A binder for this site on the SleB domain-containing cell wall hydrolase from Paenibacillus faces a mixed chemical problem. Loops and helices present aromatic rings, prolines and a leucine alongside charged side chains and backbone groups, so any cover for the nonpolar surface must also accommodate its polar neighbors. All structures and effects on binding described here come from computation, not experiment.

The target sequence is: MTLRERLWMLGYKDSQLKKALLAFQRDFHTSKSKALSKLTLLRLRKLTNGNMKLNLLSRIIHSESNGEPYRGMVAVGAVVLNRLKSHQFPNSLTAVITQPLAFTVVQNGRFWLEPTLLSYKAAKEAFSGTDPTGNCLFFFNPDLSSSRWILRLRPKLRIGRHVFA

The starting minibinder, 66 residues long, is: MTKEEVMLKFVEEYGEALFDLPYEEKVRLVQEFFRRHGYRLSRYEAEEYVSPGRLYDSYEAWRESQ

In the starting model, binder Pro22 and Tyr23 meet the target loop from His87 to Pro90. The binder's fourth helix lies against target Pro100 and Leu101, and its fifth reaches Arg148, Trp149 and Arg152. Every mutation is made in the binder, and each candidate is built from and compared with the incumbent, the best design so far.

The first candidate changes Tyr44 to Arg and ranks about level with the start. In the fourth helix, the tyrosine rests on target Arg26 and Pro100. Arginine keeps Pro100, forms a salt bridge with target Asp27 and hydrogen-bonds to the Thr98 backbone. Lost packing on Arg26, and between binder Tyr23 and target Gln99, may offset these additions. The start remains the incumbent.

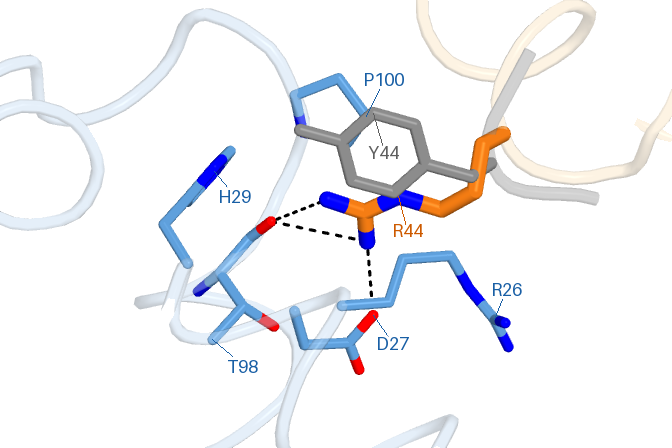
Tyr44 to Arg near target Arg26, Asp27, Thr98 and Pro100, with the old side chain gray, the new one orange and target residues blue. The close-ups each come from a single predicted structure, whose polar contacts are dashed; the discussion ignores those that don't recur across predictions.

Leu21 to Tyr with Glu48 to Asp gives a large predicted loss. Leu21, in a loop, only grazes target His87 and Gln88, while Glu48 lies against Pro100 and Leu101. Aspartate, one methylene shorter, might cover that surface less well, but the candidate cannot be placed reliably and neither mutation can be singled out.

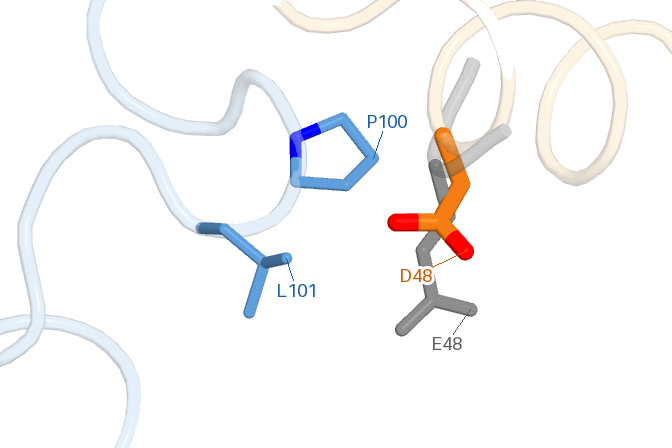
Glu48 to Asp beside target Pro100 and Leu101.

Glu47 to Leu is predicted to destabilize the complex greatly. The glutamate, also in the fourth helix, touches target Pro100, which would seem a natural partner for leucine. No dependable binding geometry emerges, however, so contacts cannot explain the result.

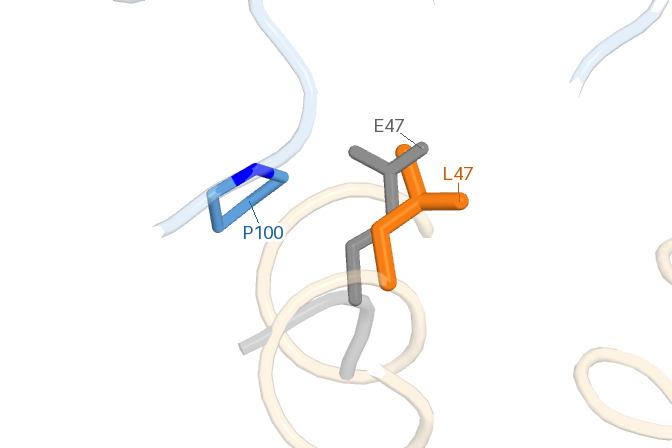
Glu47 to Leu beside target Pro100.

Glu47 to Arg yields a better predicted binder and becomes the incumbent. Arginine retains the Pro100 contact and adds a salt bridge to target Asp27 and a hydrogen bond to the Thr98 backbone. The position appears to suit a long side chain whose stem lies on proline while its positive tip reaches oxygen atoms, a combination neither glutamate nor leucine offers.

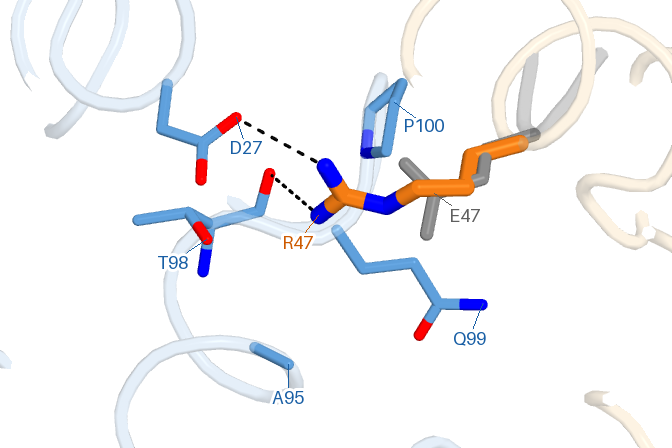
Glu47 to Arg with target Asp27, Thr98 and Pro100.

On this background, Tyr44 to Arg with Ser58 to Val ranks far worse. The incumbent's Tyr44 lies on target Arg26 and Pro100 and hydrogen-bonds to His29, whereas Ser58, in the fifth helix, has no lasting partner. The modelled arrangement is too uncertain to show what either replacement does.

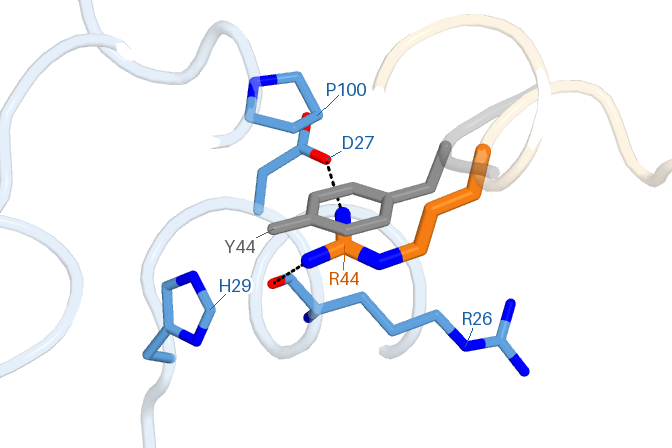
Tyr44 to Arg near target Arg26, Asp27, His29 and Pro100.

Met7 to Leu with Tyr44 to Arg is computed to be unfavorable. Position 7, in the first helix, stays clear of the target. Arg44 gives up Pro100 and His29 and brings its charge close to target Arg26, while binder Arg47 loses its bond to Thr98. Contacts shift elsewhere too, including a new salt bridge from binder Glu60 to target Arg152, but crowding of positive charges is a plausible cost.

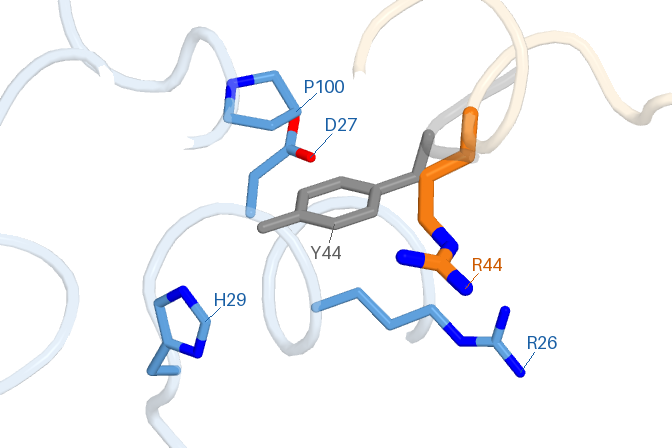
Tyr44 to Arg with target Arg26, Asp27, His29 and Pro100.

Asp20 to Glu with Gly53 to Ala leaves the predicted binding essentially unchanged. Residue 20, in the second helix, goes from brushing target His87 to bonding with it through the backbone. In the fifth helix, alanine's methyl group meets target Leu101 and Trp149, where glycine hardly reaches Trp149. At target Arg152, binder Glu60 gains a salt bridge as Tyr56 loses contact. The changes may cancel, and neither mutation is kept.

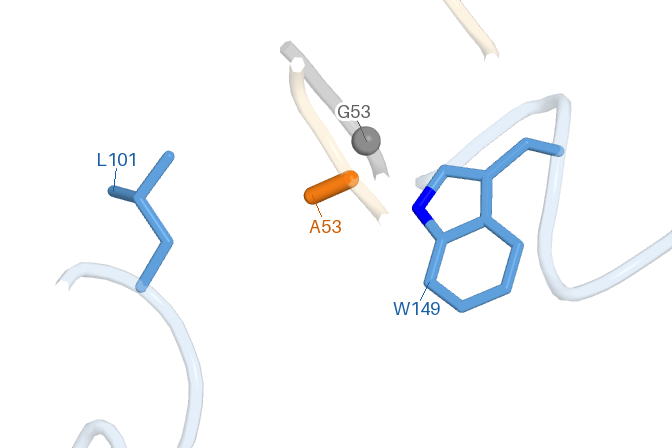
Gly53 to Ala beside target Leu101 and Trp149.

For Leu21 to Glu with Glu48 to Asp, the predicted loss is large. A leucine at the fringe of target His87 becomes charged, the side chain over Pro100 and Leu101 shortens, and no trustworthy complex results. Suspicion falls on Asp48, shared with the earlier pair, although both pairs also remove Leu21.

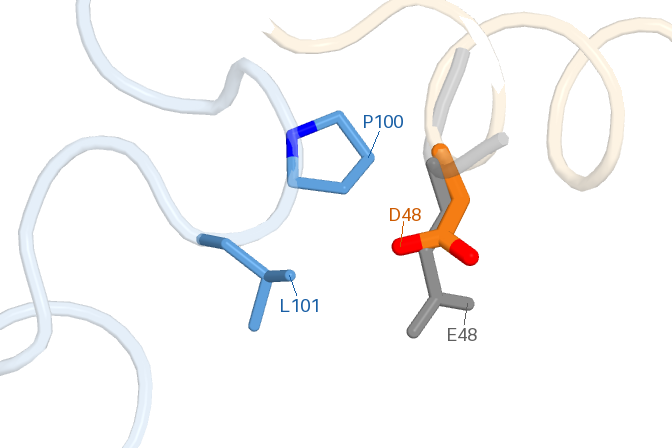
Glu48 to Asp near target Pro100 and Leu101.

Tyr23 to Phe makes no appreciable difference to the ranking. At the start of the third helix, either ring lies against target Gln88, Phe89 and Pro90, and the backbone hydrogen bond to His87 persists. The hydroxyl thus seems dispensable, though the incumbent keeps it.

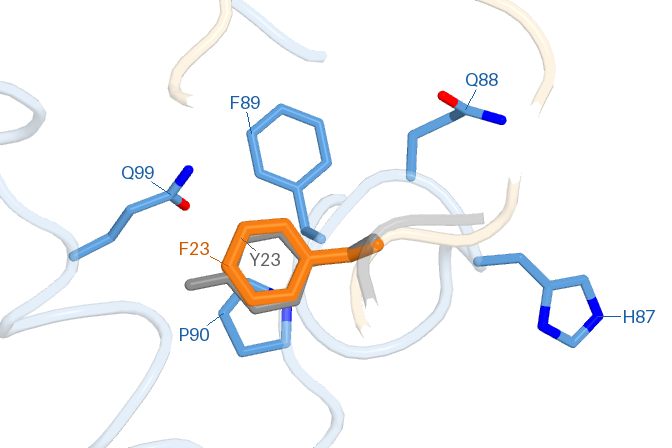
Tyr23 to Phe against target His87, Gln88, Phe89 and Pro90.

His37 to Asn with Glu60 to Tyr is predicted to stabilize the complex, and both are carried forward. Position 37, in the third helix, has no regular target contact in either form. Glu60 has none either, but Tyr60 packs against target Arg152, whose flat, positive group suits an aromatic ring. Binder Tyr56 lets go of that arginine, Glu64 forms a salt bridge with it, and binder Lys26 bonds to the target Gln88 backbone. Tyr60 is the likelier contributor, but it is not tested alone.

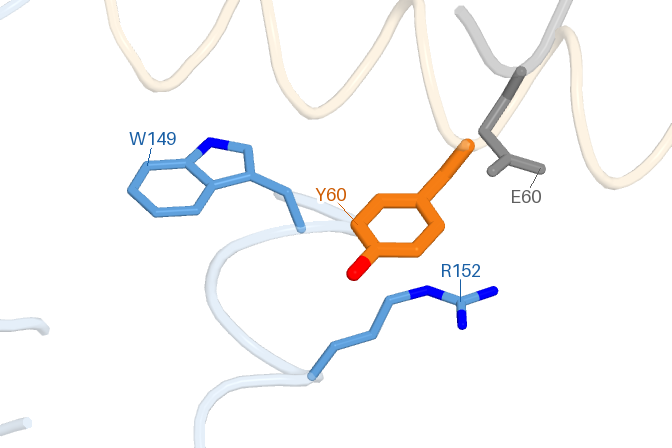
Glu60 to Tyr beside target Trp149 and Arg152.

Tyr44 to Arg, applied alone to the new incumbent, makes a much poorer predicted binder. Arginine pairs with target Asp27, touches Arg26 and bonds to its backbone, but surrenders Pro100 and His29. Since binder Arg47 already engages Asp27, a second cation may add too little to repay those losses.

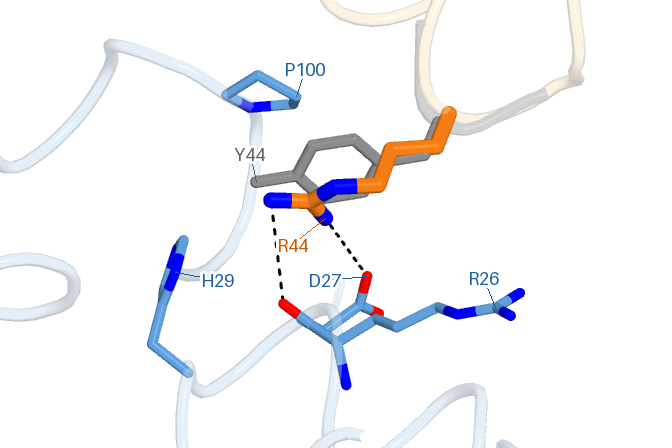
Tyr44 to Arg among target Arg26, Asp27, His29 and Pro100.

Gly53 to Met with Glu64 to Asp brings a predicted gain, and this candidate takes over as incumbent. Methionine's flexible, nonpolar chain reaches target Leu101 and Ser147, well beyond glycine's range. Near the binder's C-terminus, Asp64 preserves the glutamate's salt bridges to target Arg148 and Arg152. Binder Ser51 and Asp57 gain hydrogen bonds to the target backbone at Pro100 and Arg148, respectively, although binder Arg63 now approaches the like-charged Arg152. Closer packing may explain the gain, which cannot be divided between the mutations.

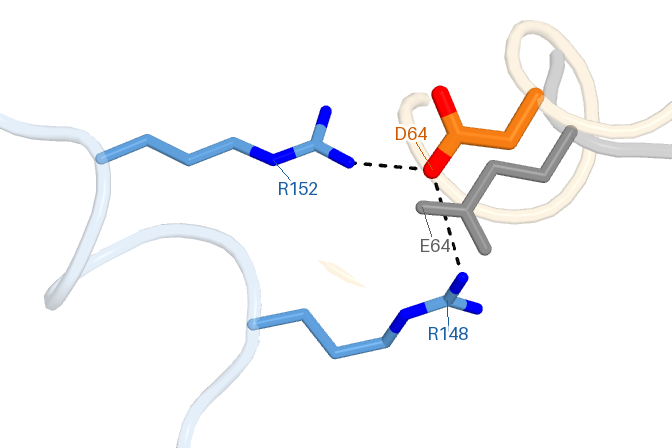
Glu64 to Asp with target Arg148 and Arg152.

Asp20 to Leu with Arg54 to Met ranks worse. In this incumbent, Asp20 makes a backbone hydrogen bond with target His87, which disappears with leucine. Met54, in the fifth helix, settles against target Leu101, which the arginine only skims. The lost bond may outweigh the added packing, though the two effects are not separated.

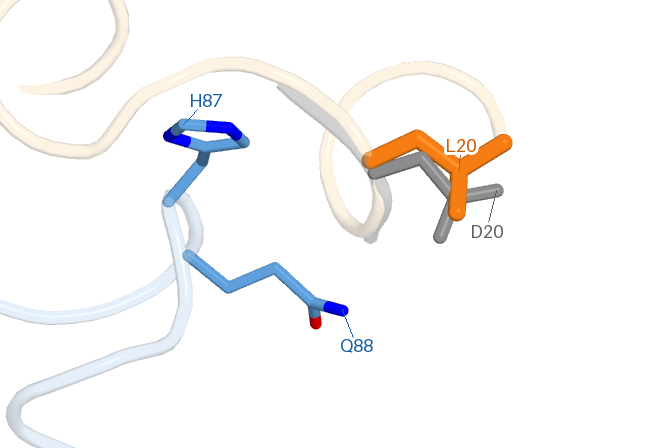
Asp20 to Leu near target His87 and Gln88.

Tyr44 to Arg on this incumbent is predicted to destabilize the complex. Arginine keeps the contact with target Arg26 and pairs with Asp27, but leaves Pro100, and binder Arg47 loses its bond to Thr98. Competition between the two binder arginines would fit the pattern, since the mutation is neutral only while position 47 is glutamate.

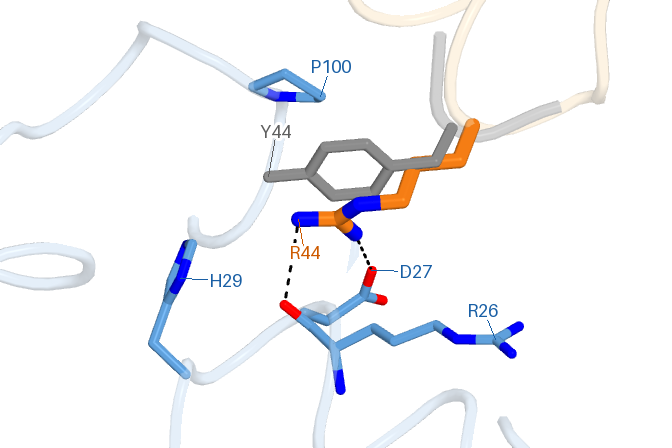
Tyr44 to Arg beside target Arg26, Asp27 and Pro100.

Tyr44 to Arg with Asp57 to Tyr is computed to be highly unfavorable. Besides removing the ring on target Arg26 and Pro100, it puts a bulky group in place of an aspartate that touches Trp149 and hydrogen-bonds to the backbone of Arg148 and Trp149. With no credible placement of the binder, the share of each mutation is unknown.

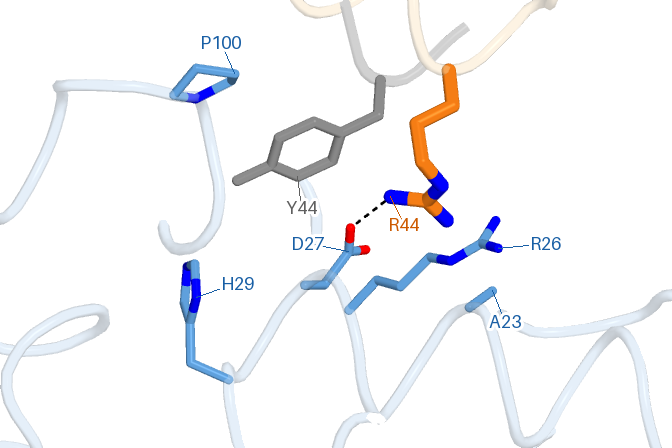
Tyr44 to Arg near target Ala23, Arg26, Asp27 and Pro100.

Arg63 to Leu ranks about even with the incumbent and is not adopted. It removes a positive charge in the fifth helix near target Arg152, but leucine finds no partner, and binder Arg47 loses its bond to Thr98. The repulsion may be mild, or its relief may be offset.

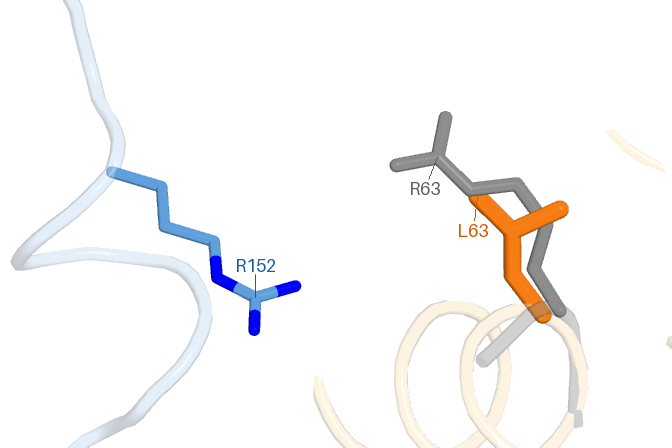
Arg63 to Leu near target Arg152.

The best design overall carries His37 to Asn, Glu47 to Arg, Gly53 to Met, Glu60 to Tyr and Glu64 to Asp. It ranks far better than the start, and its interface is modelled with confidence.

Its sequence is: MTKEEVMLKFVEEYGEALFDLPYEEKVRLVQEFFRRNGYRLSRYEAREYVSPMRLYDSYYAWRDSQ

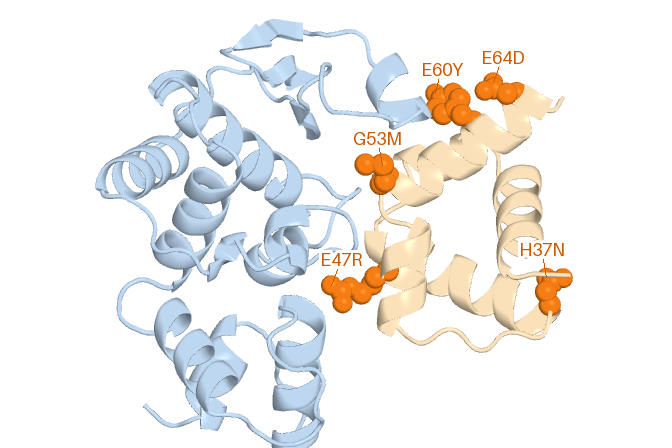
The final complex, with the target pale blue, the binder pale orange and side chains that differ from the start as orange spheres.

Around target Pro100, the predictions favor arginine at binder position 47, reaching Asp27 and the Thr98 backbone, with tyrosine retained at 44 and glutamate at 48. At the target's His87 loop, they favor keeping the backbone bonds from binder Asp20 and Tyr23, with either tyrosine or phenylalanine at 23. Around target Leu101 and Trp149, the preferred design supplies nonpolar cover through Pro52, Met53, Tyr56 and Tyr60, backbone-binding Asp57, and an acid at 64 for target Arg148 and Arg152. The predictions argue against leucine at 47 and against arginine at 44 once Arg47 is present. On evidence from paired mutations only, they also counsel against shortening Glu48 or replacing Leu21, and against leucine at 20 or tyrosine at 57.